The binder covers a patch of the toxin CcdB made of an arginine- and serine-rich loop, a short helical stretch, and neighboring strands and loops bearing nonpolar side chains.

The target sequence is: MQHDLFANPSRRSRPLYPLIVALQANIVGGESEMIAPLTPVTPGTPITRLLPIVEHGGGRYAVMFPLMTNLSARLLRHPVGSIAHYRDDLTRALDWLFFGI

The starting antibody Fv is: VH: EVQLVESGGGLVQPGGSLRLSCVASGFSIGSNNMNWVRQAPGKGLEWLSYIDKDGGDIYYADSVKGRFTISRDNAKNSMYLQMNSLRAEDTAVYYCVRRDDNLFSVNENDQPESWGQGTLVTVSS VL: DIVMTQSPLSLPVTPGEPASISCRSSQSVIYLANNLLDWYLQKPGQSPQLLIYLAILHASGVPDRFSGSGSGTDFTLKISRVEAEDVGVYYCMQGRSPYTFGQGTRLEIK

This is the structural model for those sequences.
Amino acid sequence: MQHDLFANPSRRSRPLYPLIVALQANIVGGESEMIAPLTPVTPGTPITRLLPIVEHGGGRYAVMFPLMTNLSARLLRHPVGSIAHYRDDLTRALDWLFFGI
Amino acid sequence: EVQLVESGGGLVQPGGSLRLSCVASGFSIGSNNMNWVRQAPGKGLEWLSYIDKDGGDIYYADSVKGRFTISRDNAKNSMYLQMNSLRAEDTAVYYCVRRDDNLFSVNENDQPESWGQGTLVTVSS
Amino acid sequence: DIVMTQSPLSLPVTPGEPASISCRSSQSVIYLANNLLDWYLQKPGQSPQLLIYLAILHASGVPDRFSGSGSGTDFTLKISRVEAEDVGVYYCMQGRSPYTFGQGTRLEIK
């Protein structure tokens, strides 16, 4: 499940964040899952390590690490893809967020 | 039903003080950031003050800084605005505003923002 | 402080016709790729109510005829078909500190 993409289960924010990515290592488990939302890239999207750019389904998205949160794992049932091949970019974003390097 | 009810408005002389209260019902303010906004008669909206859910971050508009003090008591489900050194230009309807910053809520009944009905403060000789 | 400028300030509209309100900020309201720009409606005798937030998201219960667009400094609220209940004053607000509102746009049925 780590690095799997899901449709955003929240109707409140889905128009702005159509996708979310699961970030927890699969061995951690539990009833909640750490996620980051994805938003389509626009001319206003900042270029920063905190917002890695990924491709999915012919579109480009920024992974919004500063908006990381948790959801009930029950809401993450139907993956729509994976960004595991961006693992290095995702790890660098976490290093920057938590260590400020 | 979710409600915010302001009270404590009234007529006061310049230089006077008032304490406004905002009481929430139908939800707990402990998970919400709270704000005061005012509207002078016939005028637009002015943001006055913010307090985060645990009271750690507090901000004021320059127009009221040093005269107004925001506070909250989550156990009483209440927020307050202490207004000192009141002036004629402080005459306005004062609104209590709750903002919910959880963009990933799946509860479709949750509102991202709620406003009270307002309480009138008149500062006049 | 970020100055918010609305246009027009008065908007008479025939029922059933579209309406458009512009809001321009003196500097970018983007924070972490989000446009911190909200739209409010204050109906006569009522408190303001949130219509649109983060430039494009609907508050609960807001009809689909309302839509927000724009980015950075230029924003638009559109009503595809104005109804009698849409009468009131519309405000934009930027959510970067300190929060500031536009002057308001009074929408009236002519």

Numbering runs sequentially along each chain. Binder residues carry VH or VL, and all others belong to CcdB. Every structure and binding effect here is computed rather than measured.

VH Ser105Val + VL Leu57Phe, placed in the starting design, shifts predicted binding very unfavorably. Originally, VH Ser105 makes a backbone hydrogen bond to Ser10, and VL Leu57 rests against Ser13, Pro15 and Leu16. The mutant cannot be placed reliably, so contacts don't reveal which of the bulkier side chains is responsible.

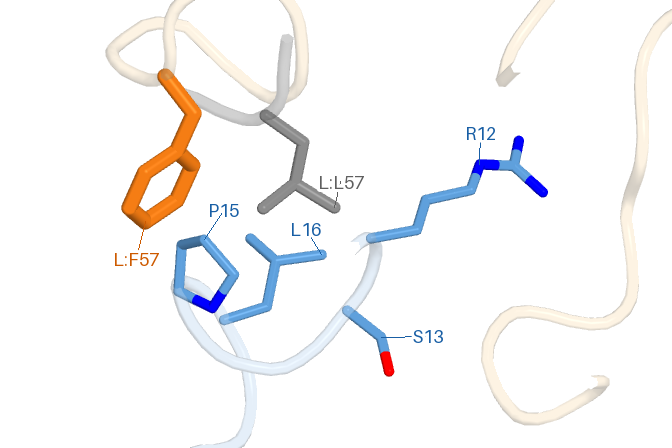
VL Leu57Phe is shown with the old side chain gray, the new one orange, and target Arg12, Ser13, Pro15 and Leu16 blue. Throughout, dashed lines are the polar contacts of just the one model drawn; the description keeps to bonds found in a majority of the models.

If the binder takes on VL Tyr53Leu + VL Leu54Phe + VL Leu57Phe, its engagement will likely be impaired. VL Leu53 only grazes Arg12, where the tyrosine packed, and VL Phe57 trades Pro15 for Tyr17. VL positions 54 and 56 both lose Leu16, and VL Ala33 loses Met64. The rings may fit poorly around the helix, and the starting design remains the incumbent.

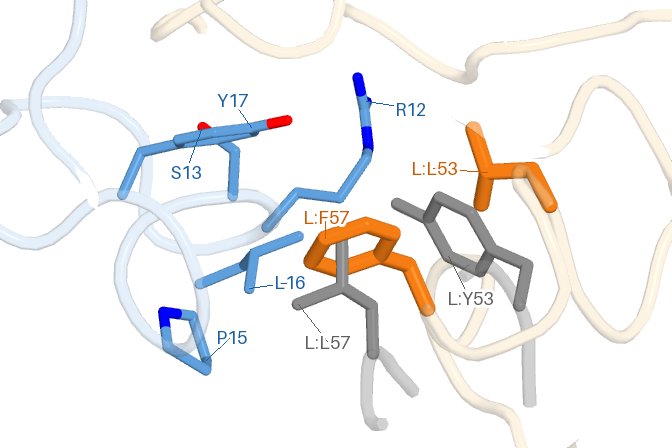
VL Leu57Phe and VL Tyr53Leu appear with target Arg12, Ser13, Pro15, Leu16 and Tyr17.

Modelled binding after VH Ser105Pro + VH Asn107Ser is better than the incumbent's. The proline keeps the backbone bond to Ser10 and adds both a backbone bond and packing at Ser13. VH Leu103 moves its backbone bond from Ser13 to Tyr17 and reaches Leu67, while VH Phe104 exchanges Asn8 for Ile35. Proline may stiffen CDR-H3 in a shape that presents these nonpolar neighbors well. VH position 107 has no stable contact either way, but could help indirectly. Both swaps carry forward.

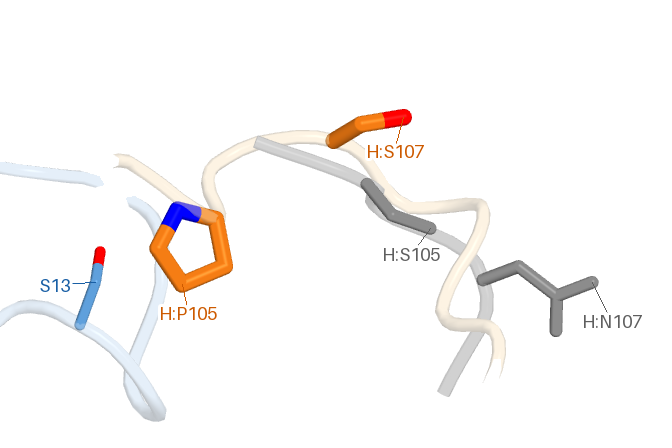
VH Ser105Pro + VH Asn107Ser is shown with target Ser13, the old binder overlaid on the new pose.

Adding VH Val106Leu + VL Ile30Leu + VL Asn34Leu shifts predicted binding favorably. In CDR-L1, VL Leu34 replaces a hydrogen bond to Tyr17 with packing against Leu16, Tyr17 and Met64, while VL Leu30 keeps Gly44. VH position 106 moves from Pro9 to Leu71. Better nonpolar coverage plausibly outweighs losing the VH Pro105 bond to Ser10 and the VL Ala33 contact with Met64. This mutant becomes the incumbent.

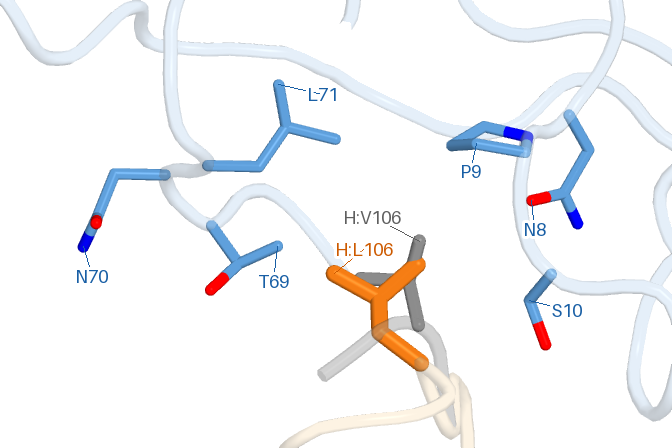
VH Val106Leu is drawn among target residues including Pro9, Ser10 and Leu71.

With VH Leu103Arg + VH Asp110Asn + VL Leu54Ile, engagement is expected to be badly impaired. VH Arg103 loses Leu67 and the backbone bond to Tyr17, which it now only brushes. Neutralizing VH Asp110 leaves a backbone bond to Arg12 in place of a salt bridge. VL Ile54 still meets Leu16, so the VH swaps are the likelier causes.

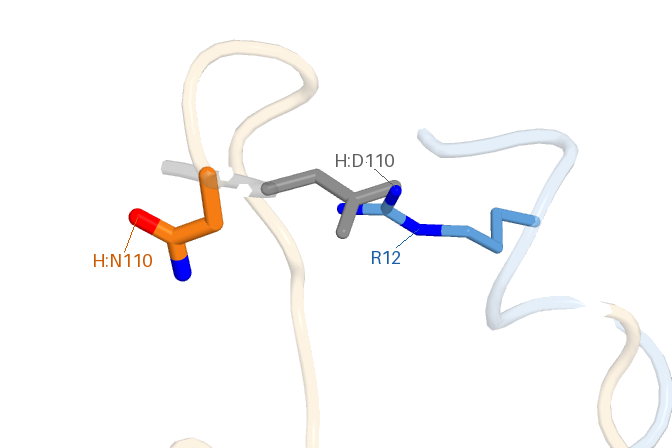
VH Asp110Asn appears beside target Arg12.

Computed binding after VH Leu103Asn + VH Leu106Tyr + VL Ser60Pro is far worse than the incumbent's. The replaced residues contact Tyr17 and Leu67, Leu71, and Arg12, respectively. No trustworthy pose emerges, so a mismatch between polar asparagine and nonpolar Leu67 is just one possible explanation.

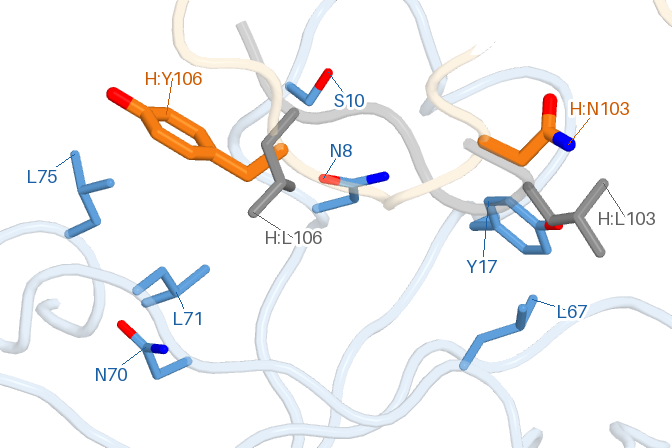
VH Leu106Tyr and VH Leu103Asn are shown with target residues including Tyr17, Leu67 and Leu71.

VH Leu106Lys + VH Ser107Asn + VL Leu57Asp, placed in the incumbent, shifts predicted binding sharply for the worse. Charges replace the leucines that lie against Leu71 and against Ser13, Pro15 and Leu16. Burying charge on these largely nonpolar surfaces is probably costly, although the mutant's placement is too uncertain to check.

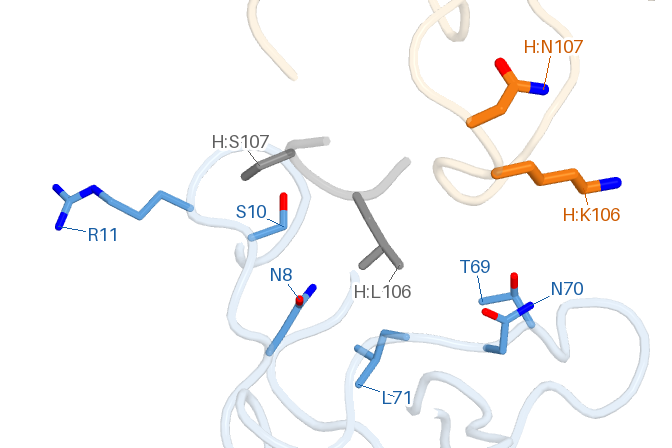
VH Leu106Lys and VH Ser107Asn are overlaid on the earlier pose, near target Ser10, Arg11 and Leu71.

If the binder takes on VH Pro105Tyr + VH Glu108Phe, its modelled engagement is greatly impaired. VH Tyr105 loses the proline's hold on Ser13 and finds no lasting partner. VH Phe108 gains Ser10, but VH Leu103 and VH Leu106 come away from Leu67 and Leu71. These losses fit the idea that proline organizes the surrounding loop.

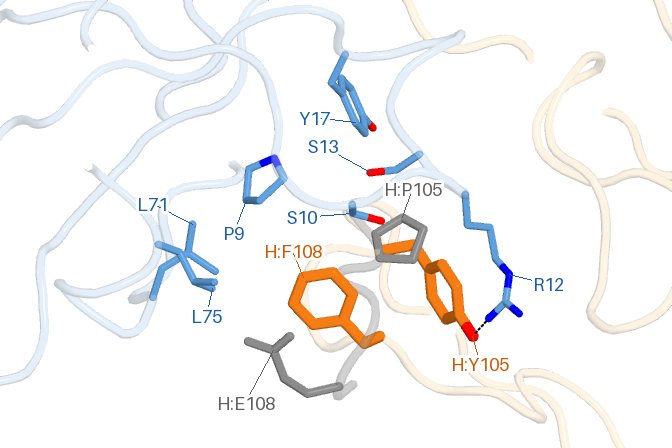
VH Pro105Tyr + VH Glu108Phe is drawn with target residues including Ser10, Ser13 and Leu71.

Predicted binding after VH Pro105Ser + VH Ser107Asn + VL Leu34Gln falls far below the incumbent's. The VH reversions restore much of the starting arrangement: VH Leu103 bonds to Ser13 again and leaves Tyr17 and Leu67. VL Gln34 hydrogen-bonds to Tyr17 and touches Leu67, but gives up Leu16 and Met64. The polar contact apparently cannot repay the lost packing.

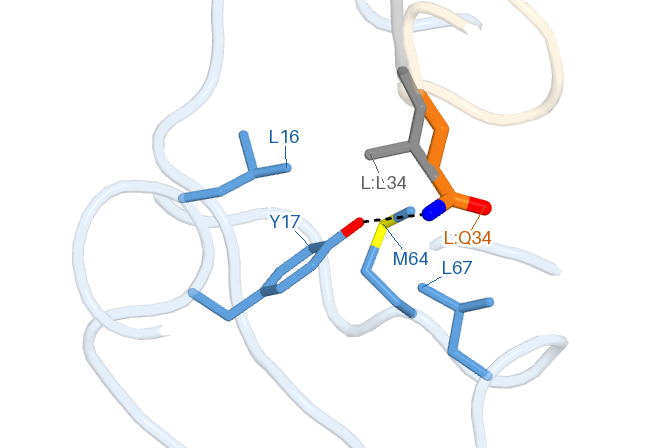
VL Leu34Gln appears with target Leu16, Tyr17, Met64 and Leu67.

Putting VH Leu103Asn + VL Leu57Tyr into the incumbent shifts computed binding very unfavorably. This removes the leucine against Leu67 along with the one against Ser13, Pro15 and Leu16. Without a dependable pose, the effects of added polarity at one site and added bulk at the other cannot be separated.

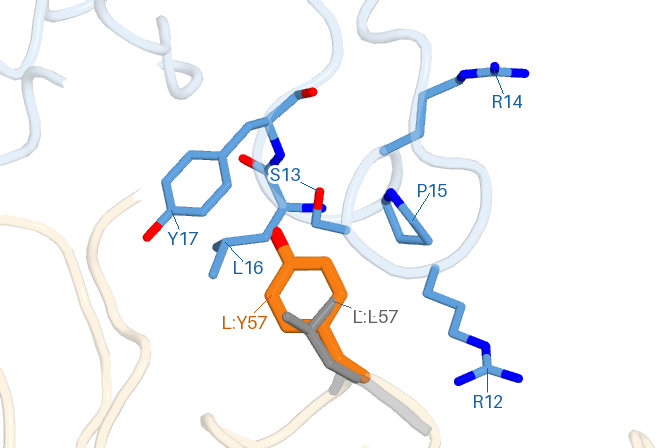
VL Leu57Tyr is overlaid on the earlier pose beside target Arg12 through Tyr17.

With VH Gly55Arg + VH Asp101Leu + VH Gln111Glu, engagement is expected to be enhanced. None of these positions touches CcdB consistently before or after, so their own contacts don't explain the gain. Elsewhere, VH Pro105 regains its backbone bond to Ser10 and leans on Arg12, and VH Glu108 gains a backbone bond to Arg12, while VH Asp110 loses its salt bridge. An indirect adjustment of CDR-H3 is plausible. All three swaps join the incumbent.

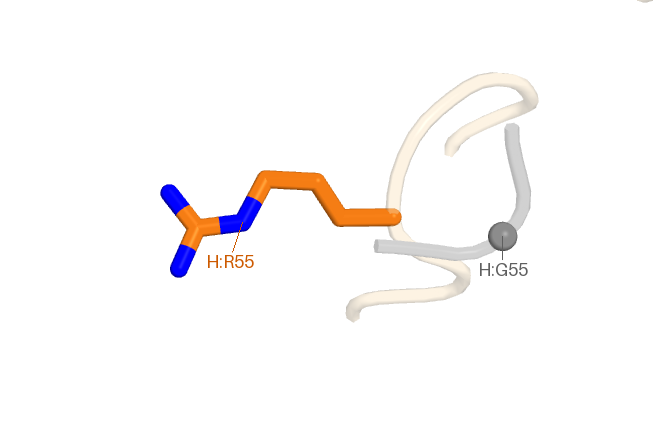
VH Gly55Arg is shown with no target residue near enough to draw.

Modelled binding after VH Leu103Arg + VL Leu57Phe is much worse than the new incumbent's. A charge replaces the leucine facing Leu67, and a ring replaces the leucine on the helix. The resulting complex is too uncertain to read. Both swaps have appeared in earlier losing mutants, though never alone.

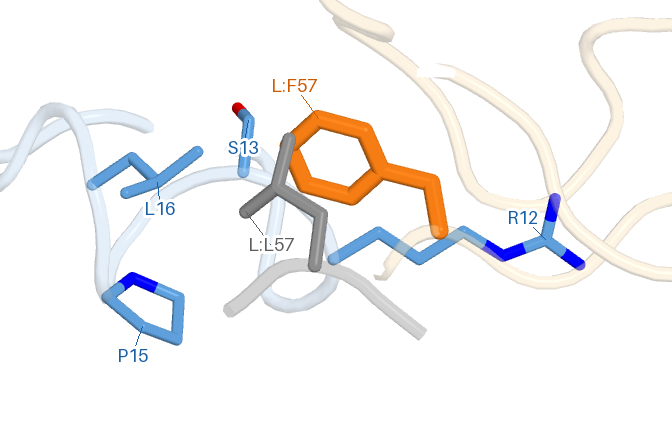
VL Leu57Phe is drawn with target Arg12, Ser13, Pro15 and Leu16.

VH Phe104Leu + VL Tyr53Val, placed in the incumbent, shifts predicted binding unfavorably. The phenylalanine spans Tyr17, Ile35, Pro37, Leu67 and Thr69, whereas leucine retains only Tyr17 and Pro37, suggesting it underfills the site. VL Val53, in the framework, also loses a glancing contact with Arg12, and VH Glu108 loses a backbone bond there.

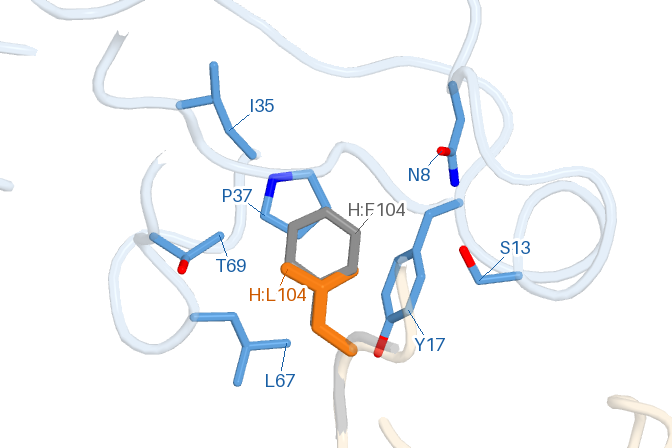
VH Phe104Leu appears among target residues including Tyr17, Ile35, Pro37, Leu67 and Thr69.

If the binder takes on VH Leu103Thr + VH Phe104Ile + VH Ser107Gly, its engagement is predicted to suffer severely. VH Thr103 lets go of Tyr17 and Leu67, and VH Ile104 misses Ile35, Pro37 and Thr69. VH Glu108 also loses its bonds to Arg12. The smaller, beta-branched side chains probably lack reach, and glycine may loosen the loop.

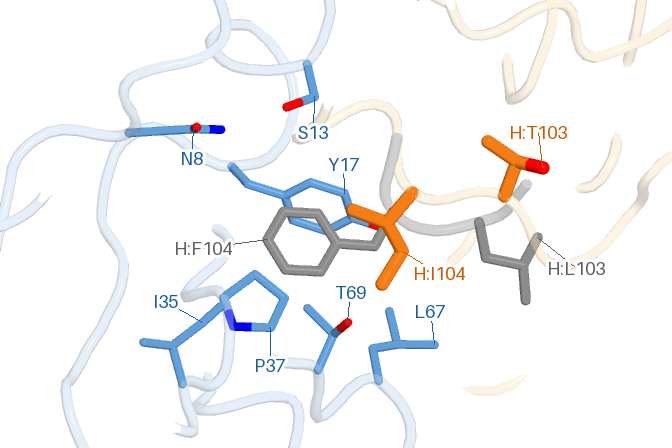
VH Phe104Ile and VH Leu103Thr are shown with target residues including Tyr17, Ile35 and Leu67.

Computed binding after VH Leu103Gly + VH Phe104Glu is far poorer than the incumbent's. Glycine holds none of the leucine's contacts, and glutamate offers only a hydrogen bond to Thr69 in place of the ring's broad packing. VH Pro105 shifts onto Tyr17 and VH Leu106 onto Ile35, as though the loop were slipping into the vacated space.

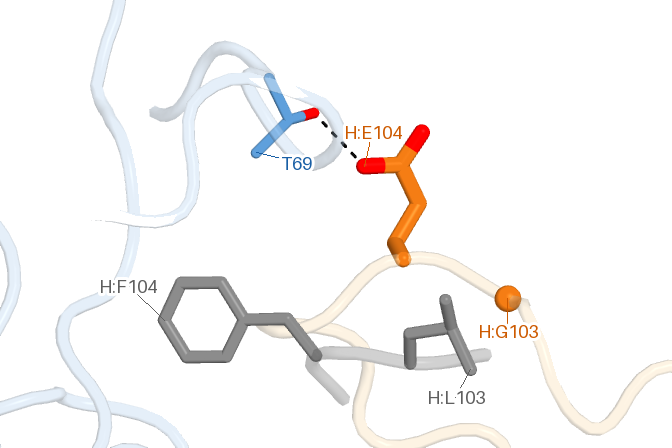
VH Leu103Gly + VH Phe104Glu appears with target Thr69, the old binder overlaid on the new pose.

Introducing VH Leu103Val + VH Phe104Leu + VL Leu54Phe shifts modelled binding strongly for the worse. VH Val103 keeps Tyr17 and Leu67, and VL Phe54 keeps Leu16, but VH Leu104 misses Ile35 and Thr69, and VL Ala33 loses Thr45. These modest changes only partly explain so large a drop. Keeping the same neighbors need not mean fitting them equally well.

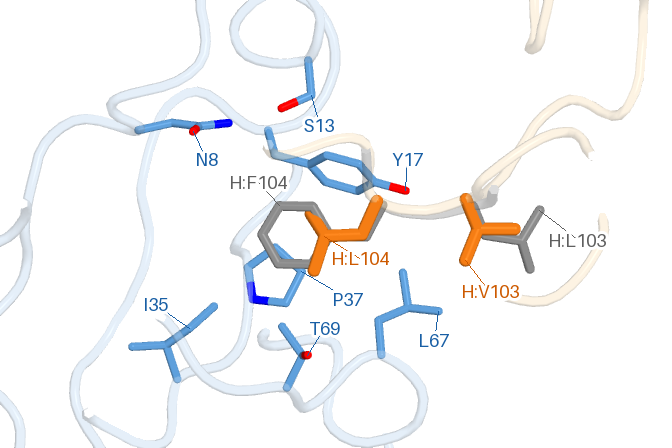
VH Phe104Leu and VH Leu103Val are drawn with target residues including Tyr17, Ile35, Leu67 and Thr69.

With VH Glu108Ser + VL Leu34Met + VL Leu57Gln, engagement is expected to be heavily impaired. Serine loses the glutamate's hydrogen bonds to the backbone of Arg11 and Arg12. VL Met34 keeps Tyr17 but drops Leu16 and Met64, and VL Gln57 trades its packing on Ser13, Pro15 and Leu16 for a bond to the Arg12 backbone. Both the polar and nonpolar parts of the interface seem to suffer.

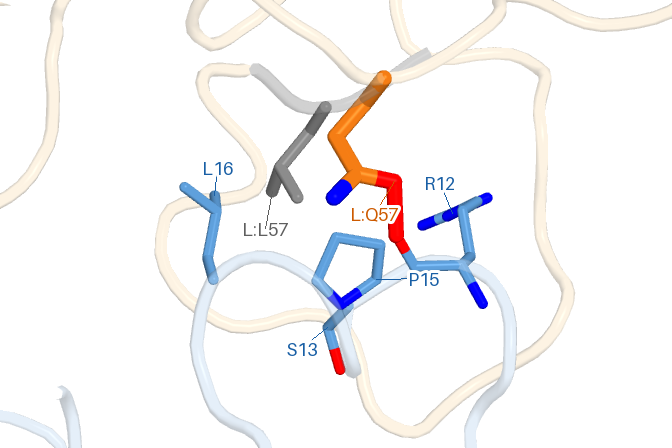
VL Leu57Gln appears with target Arg12, Ser13, Pro15 and Leu16.

The best design overall, predicted to bind far better than the start, combines VH Gly55Arg + Asp101Leu + Ser105Pro + Val106Leu + Asn107Ser + Gln111Glu with VL Ile30Leu + Asn34Leu.

Its sequence is: VH: EVQLVESGGGLVQPGGSLRLSCVASGFSIGSNNMNWVRQAPGKGLEWLSYIDKDRGDIYYADSVKGRFTISRDNAKNSMYLQMNSLRAEDTAVYYCVRRDLNLFPLSENDEPESWGQGTLVTVSS VL: DIVMTQSPLSLPVTPGEPASISCRSSQSVLYLALNLLDWYLQKPGQSPQLLIYLAILHASGVPDRFSGSGSGTDFTLKISRVEAEDVGVYYCMQGRSPYTFGQGTRLEIK

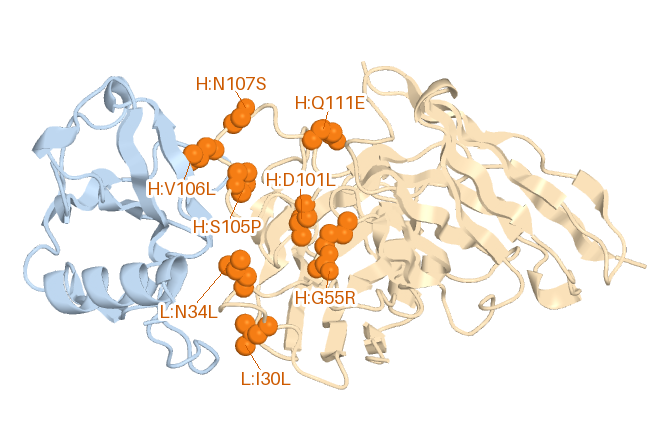
The whole final complex shows the target in pale blue and the binder in pale orange, with side chains that differ from the start as orange spheres.

The predictions favor a nonpolar CDR-H3 segment at the heart of this interface. That means leucine at VH 103 against Leu67, with its backbone bonded to Tyr17, and phenylalanine at VH 104 reaching across Tyr17, Ile35, Pro37, Leu67 and Thr69. Proline at VH 105 appears to set the loop's shape, and leucine at VH 106 covers Leu71. Alongside them, VH Glu108 and VH Asp110 hold the target's arginine loop through backbone-mediated hydrogen bonds, while the VH Asp110 salt bridge looks dispensable.

From VL, the predictions favor aliphatic side chains around Leu16, with leucines at VL 34, 54 and 57 and isoleucine at VL 56. They disfavor mutants that shrink VH 103 or 104 or make them polar, replace VH Pro105, or put rings at VL 54 or 57 or polar groups at VL 57. Since every swap is tested in combination, these preferences are best read as patterns across mutants, with well-fitted nonpolar packing as the common thread.